# A nanobody against a GntR-type helix-turn-helix domain

A lone phenylalanine sits at the end of a helix in our target, an HTH gntR-type domain-containing protein from Enterobacteriaceae. It is the only aromatic residue in a binding site that mixes aliphatic side chains with polar and charged ones. The binder is a 126-residue nanobody, numbered sequentially rather than by an antibody scheme.

The target, possibly one domain of a longer protein: MGHKPLYRQIADRIREQITCGELKPGDALPTESALQTEFGVSRVTVRQALRQLVEQQILESIQGSGTYVKEERVNYDYFSVNQF

The starting nanobody: EVQLLESGGGLVQAGDSLRLSCAASGRTKLIITMGWFRQAPGKEREFVAAINWVSGNTYYADSVKGRFTISRDNAKNTVYLQMNSLKPEDTAIYYCAALVSLFATSSRDESDYNYWGQGTQVTVSS

That phenylalanine is F39, and all three binding loops reach it. CDR1 also lies along the target helix carrying R13, E16, Q17 and C20, while CDR3 extends toward the target's L23 and P30. Each mutant is made from the best design so far, the current lead, and compared with it. All structures and outcomes here come from computational prediction of the interface, not from measurement.

## CDR3, from Q17 to P30

We begin with V100T, in a CDR3 valine whose backbone hydrogen-bonds to the target's Q17. Predicted affinity improves, and this mutant becomes the current lead. Threonine keeps that bond, while the binder's A104 loses a backbone hydrogen bond to the target's E38. A hydroxyl may suit these polar surroundings, but the contacts don't explain the gain.

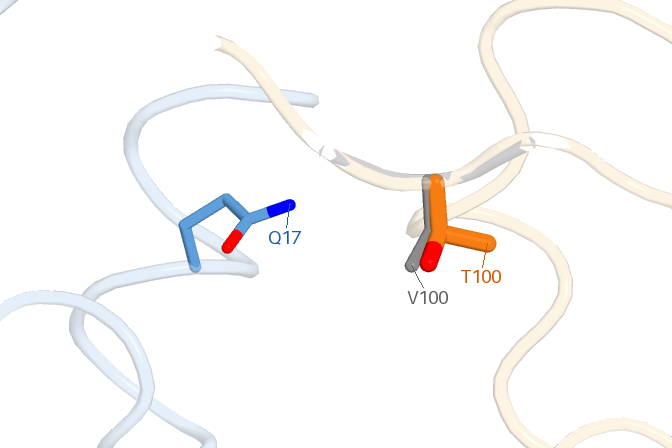
V100T beside Q17, with the old side chain in gray, the new one in orange and target residues in blue. The close-ups each come from a single predicted structure, whose polar contacts are dashed; the discussion ignores those that don't recur across predictions.

L102S changes a leucine nestled among the target's I14, Q17, L23, P30 and F39. With serine installed, the nanobody is predicted to be a far inferior binder. No reliable binding mode emerges. A small polar side chain probably leaves this largely hydrophobic pocket unfilled.

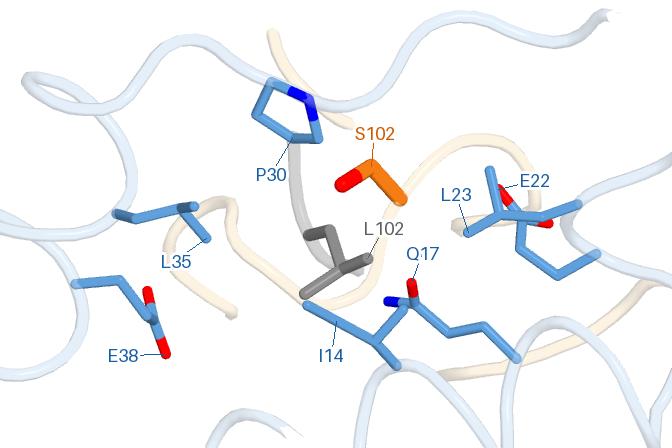
L102S with the target's I14, Q17, L23 and P30.

## CDR1 beside E16, E38 and F39

K29R alters a CDR1 lysine that rests against the target's E16. We'd expect binding to be much weaker than the current lead's. The complex can no longer be modelled with confidence, although the charge is unchanged. Arginine's bulkier tip may fit poorly, but the contacts offer no clear explanation.

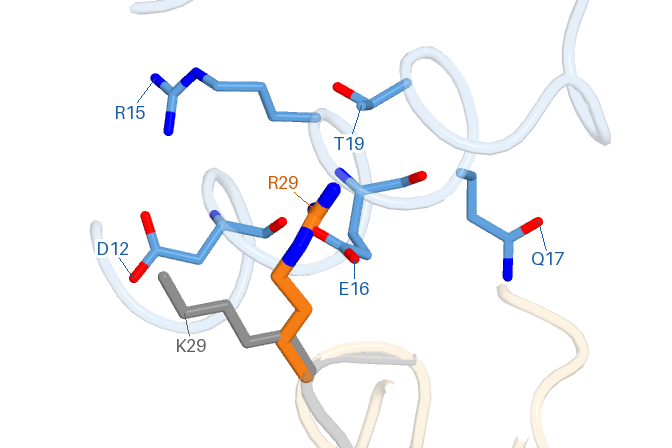
K29R, laid onto the earlier design's pose, near the target's D12, R15 and E16.

The binder's I32 leans on the target's E38 and F39, and I32E makes it acidic. Predicted binding suffers badly, with no dependable placement of the nanobody. The likely cost is losing a nonpolar partner for F39, perhaps compounded by repulsion from E38.

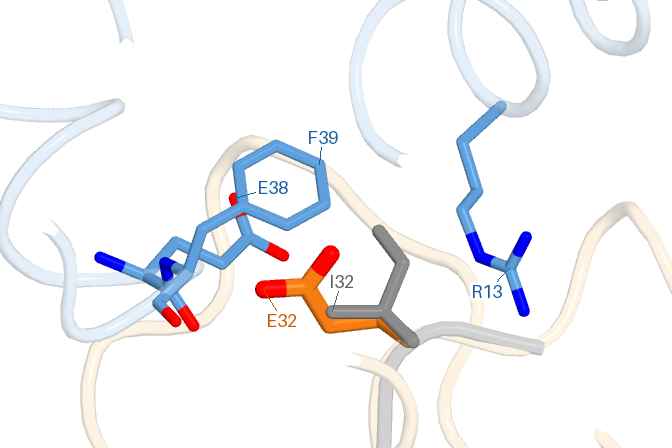
I32E, laid onto the earlier design's pose, with the target's R13, E38 and F39.

I32P puts proline in the same spot against E38 and F39. Modelled binding is greatly diminished, and the docking is again uncertain. Proline is nonpolar, but it lacks isoleucine's reach and constrains the backbone, which could distort CDR1.

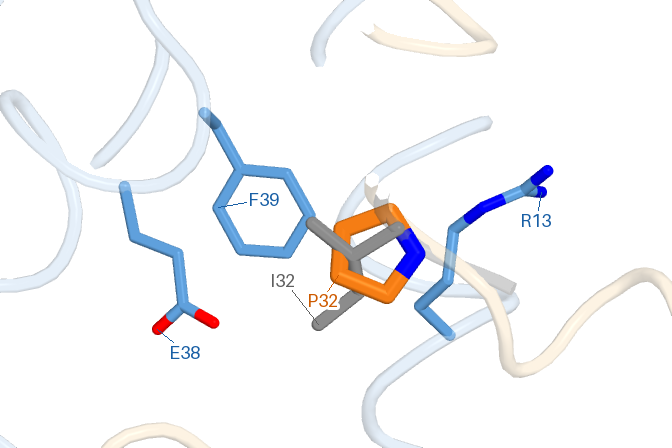
I32P, laid onto the earlier design's pose, beside the target's E38 and F39.

If the binder takes on I32K, offering E38 an opposite charge in place of isoleucine, its engagement is predicted to be severely impaired. No convincing complex forms. Any attraction to E38 apparently cannot replace a branched hydrophobic side chain against F39.

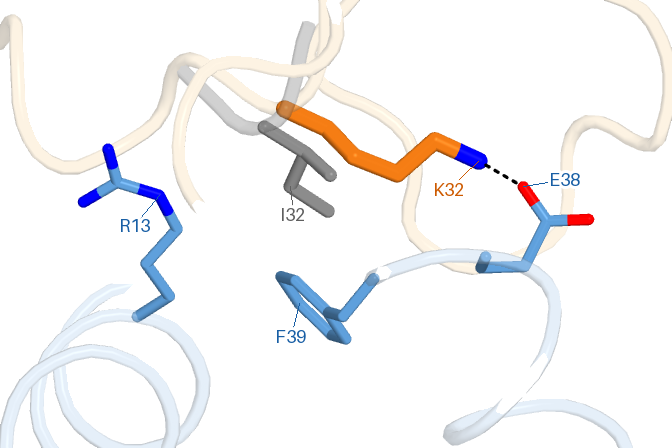
I32K with the target's R13, E38 and F39.

## Either side of F39

The next mutant pairs S55V with F103I. In CDR2, S55 hydrogen-bonds to the backbone of the target's F39 and touches G40; in CDR3, F103 covers the target's L23, L29 and P30. Predicted affinity declines steeply, and the binding mode is unresolved. Losing the serine hydroxyl or the broad aromatic ring could each be responsible, and this mutant cannot separate them.

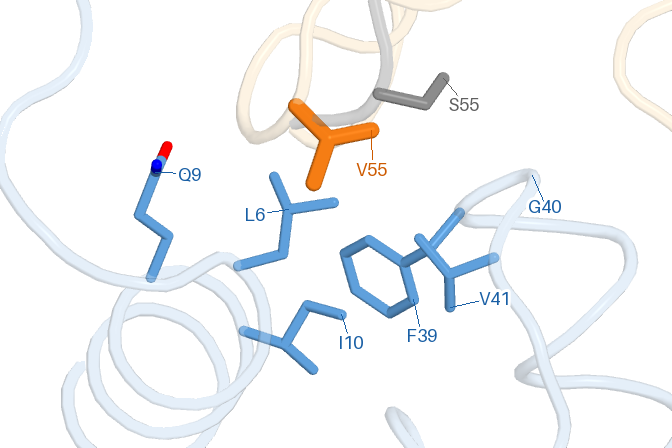
S55V near the target's F39, G40 and V41.

L102V shortens the leucine that reaches the target's I14, Q17, L23, P30 and F39. With valine installed, the model gives an inferior binder. V102 still touches Q17, L23 and P30 and adds a backbone hydrogen bond to Q17, but it loses I14 and F39. The binder's K29 also ends up near the like-charged target K4. Valine seems to have suitable chemistry but too little length.

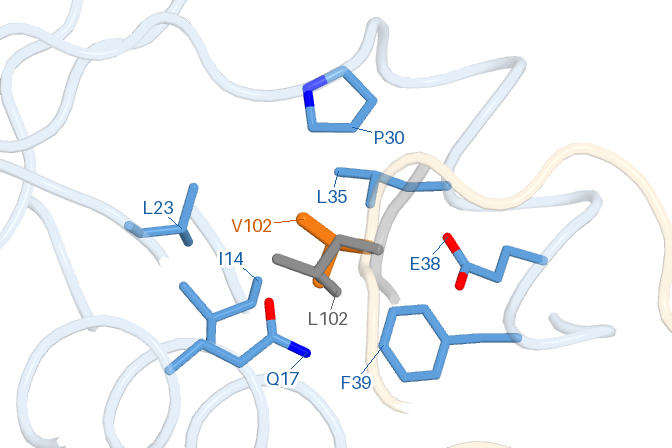
L102V among the target's I14, Q17, L23, P30 and F39.

W53V shrinks a CDR2 tryptophan that only grazes the target's Q9 and R13. We'd expect stronger binding from this variant, and it becomes the current lead. Valine grazes the same residues, the binder's V54 loses contact with Q9, and its K29 moves near the target's K4. None of this accounts for the gain, though the large ring was apparently contributing little.

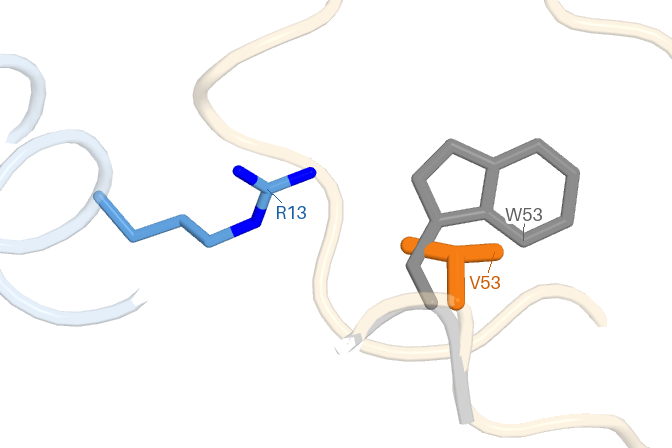
W53V beside the target's R13.

## CDR1 around R13

I32N tries a neutral, polar side chain where isoleucine meets the target's E38 and F39. Predicted binding suffers heavily. Asparagine keeps F39 but loses E38, and the binder's L102 slips away from the target's L23. Even uncharged polarity seems unwelcome here, and the disturbance appears to spread to CDR3.

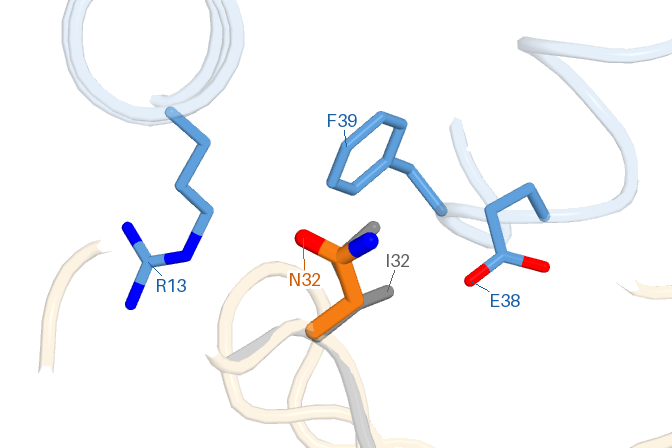
I32N with the target's R13, E38 and F39.

I32R places a long cation at that same contact with E38 and F39. Computed binding is sharply diminished, with no trustworthy arrangement of the two proteins. As with the other substitutions here, the likely problem is losing isoleucine's compact hydrophobic shape.

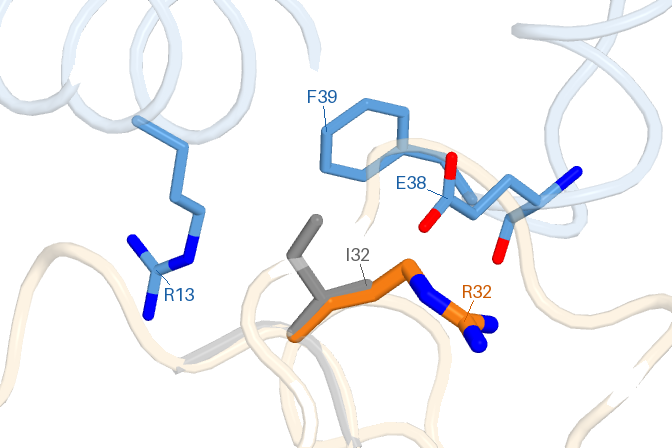
I32R, laid onto the earlier design's pose, with the target's R13, E38 and F39.

K29L comes together with G56D. The lysine touches the target's E16 and sits near its K4, while the CDR2 glycine has no consistent target contact. With both mutations, engagement is predicted to be enhanced, giving a new current lead. The binder's L29 lies against R13 and E16, the like-charge pairing disappears, and its V54 gains the target's I10. D56 makes no lasting contact either. Leucine plausibly suits the nonpolar stems of R13 and E16, but neither mutation is tested alone.

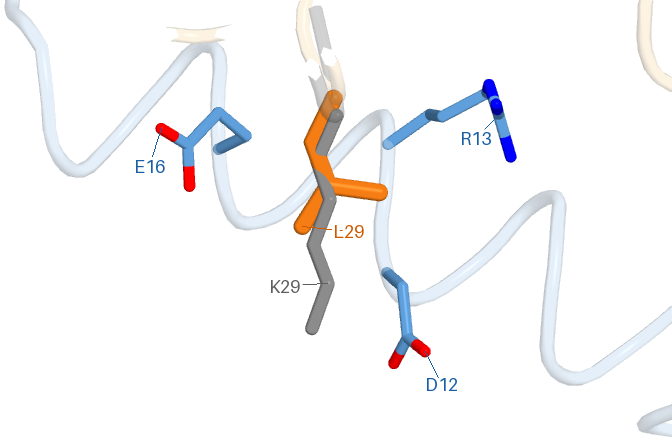
K29L near the target's D12, R13 and E16.

## CDR3 between L23 and E38

L102F with A104D enlarges the leucine in the target's I14, Q17, L23, P30 and F39 pocket and charges an alanine that just brushes E38. Predicted affinity falls far below the current lead's. F102 keeps Q17, L23 and P30 but trades I14 and F39 for L35 and E38, while D104 remains marginal. The binder's I32 loses E38, and S55 loses its bond to F39. New hydrogen bonds, from the binder's L29 backbone to R13 and its T105 to E38, do not compensate. The ring may be too large, the aspartate may repel E38, or both.

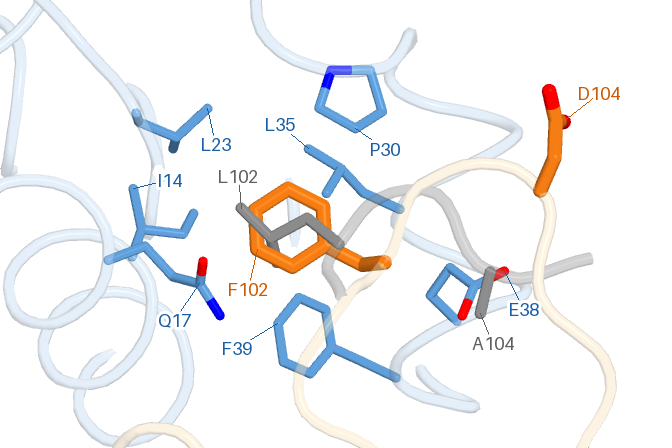
L102F and A104D with the target's I14, L35, E38 and F39.

F103I returns, now with A104V. The phenylalanine spans the target's L23, L29 and P30, and the alanine lightly touches E38. With both installed, the nanobody is predicted to be a far poorer binder. I103 leaves that patch and merely skims E38, V104 meets the target's A34 and T37, and the binder's L102 loses I14. The loop seems to shift without its aromatic anchor, although A104V may share the blame.

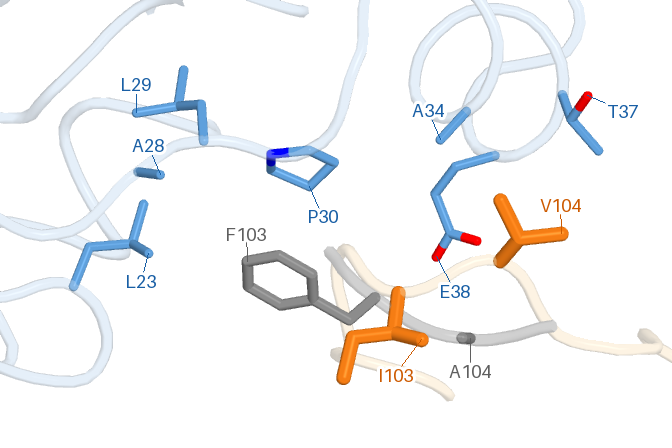
F103I and A104V with the target's L23, L29, P30, A34, T37 and E38.

## Around Q17 and C20

L30Y replaces a CDR1 leucine lying across the target's E16, Q17 and C20. We'd expect much weaker binding than the current lead's. The model finds no credible fit, perhaps because a long, rigid tyrosine cannot sit so close to the helix.

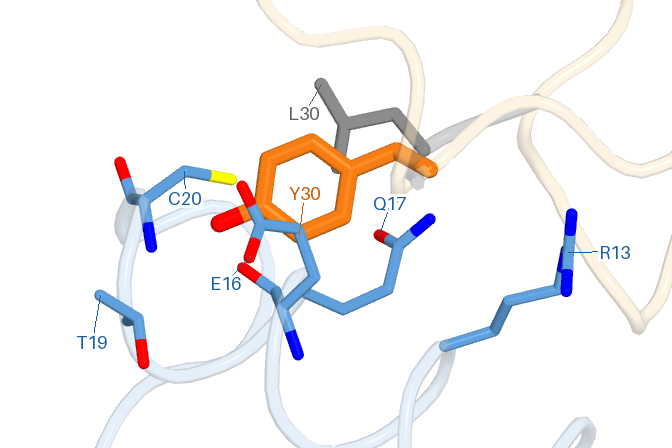
L30Y, laid onto the earlier design's pose, beside the target's E16, Q17 and C20.

L102D puts an acid where leucine contacts the target's I14, Q17, L23, P30 and F39. Predicted binding suffers greatly, and the nanobody's position becomes uncertain. Aspartate branches like leucine, but burying its charge among hydrophobic residues is probably costly.

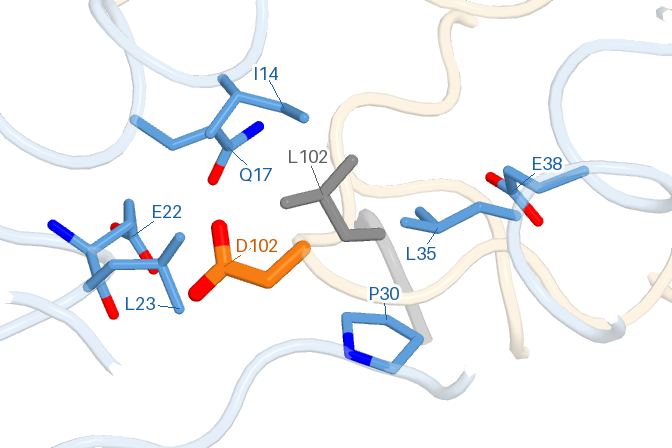
L102D, laid onto the earlier design's pose, with the target's I14, Q17, L23 and P30.

R27K changes a CDR1 arginine that forms a salt bridge with the target's E16 and rests on C20. Modelled binding is diminished. Lysine loses the bridge and makes only faint contact with either residue. Positive charge alone seems insufficient without arginine's reach and flat, hydrogen-bonding tip.

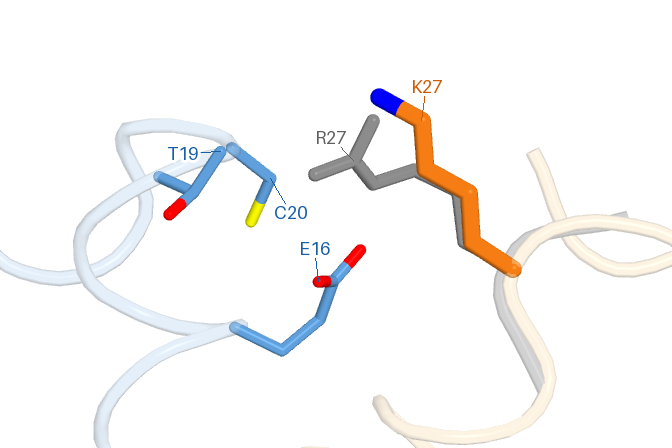
R27K with the target's E16, T19 and C20.

## CDR2 at the end of the F39 helix

N52L removes an asparagine that hydrogen-bonds to the backbone of the target's E38 and lies against F39. With leucine there, engagement is predicted to be enhanced, and this mutant becomes the current lead. L52 only skirts the target's T37, E38, F39 and G40. However, the binder's V53 now settles against R13, and V54 exchanges R13 for the target's L6. The benefit may come from CDR2 reseating, more than from leucine's own contacts.

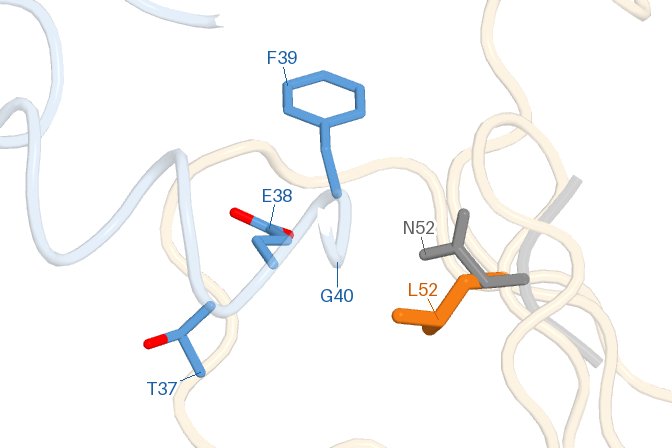
N52L beside the target's T37, E38, F39 and G40.

## What this target wants

The best design carries K29L, N52L, W53V, G56D and V100T. It has a confidently modelled interface and is predicted to bind far better than the starting nanobody.

Its sequence: EVQLLESGGGLVQAGDSLRLSCAASGRTLLIITMGWFRQAPGKEREFVAAILVVSDNTYYADSVKGRFTISRDNAKNTVYLQMNSLKPEDTAIYYCAALTSLFATSSRDESDYNYWGQGTQVTVSS

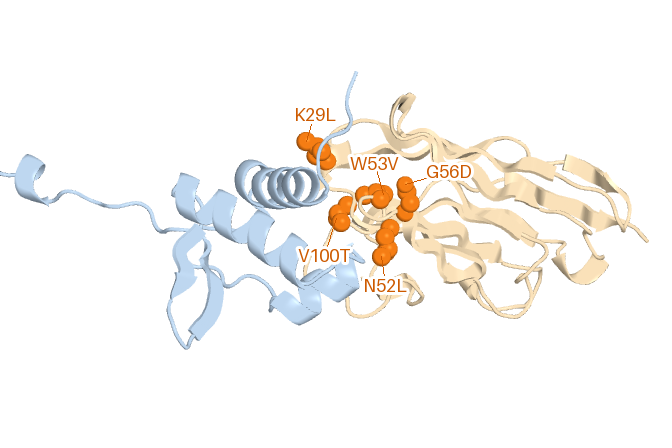
The final complex, with the target in pale blue, the binder in pale orange and side chains that differ from the start as orange spheres.

The predictions favor well-fitted hydrophobic side chains at the center. The binder's position 102 wants leucine, which spans the pocket from the target's I14 to F39. Position 32 wants isoleucine against E38 and F39, and position 30 prefers leucine to tyrosine beside C20. Phenylalanine at 103 looks worth keeping over the target's L23, L29 and P30, though it is only ever changed alongside another residue.

Around that core, the predictions favor arginine at binder position 27 for the salt bridge to E16, threonine at 100, leucine at 52 and valine at 53. Leucine at 29 and aspartate at 56 are supported as a pair. In the final model, the binder's V54 touches the target's L6, Q9, I10 and F39, its S55 and N57 hydrogen-bond to the backbone of F39 and G40, and the backbones of its I31 and T100 bond to R13 and Q17.

The predictions argue against polar or charged residues at binder positions 32 and 102, proline at 32 and a shorter side chain at 102. They also caution against treating lysine and arginine as interchangeable, since the swap lowers predicted binding at both 27 and 29.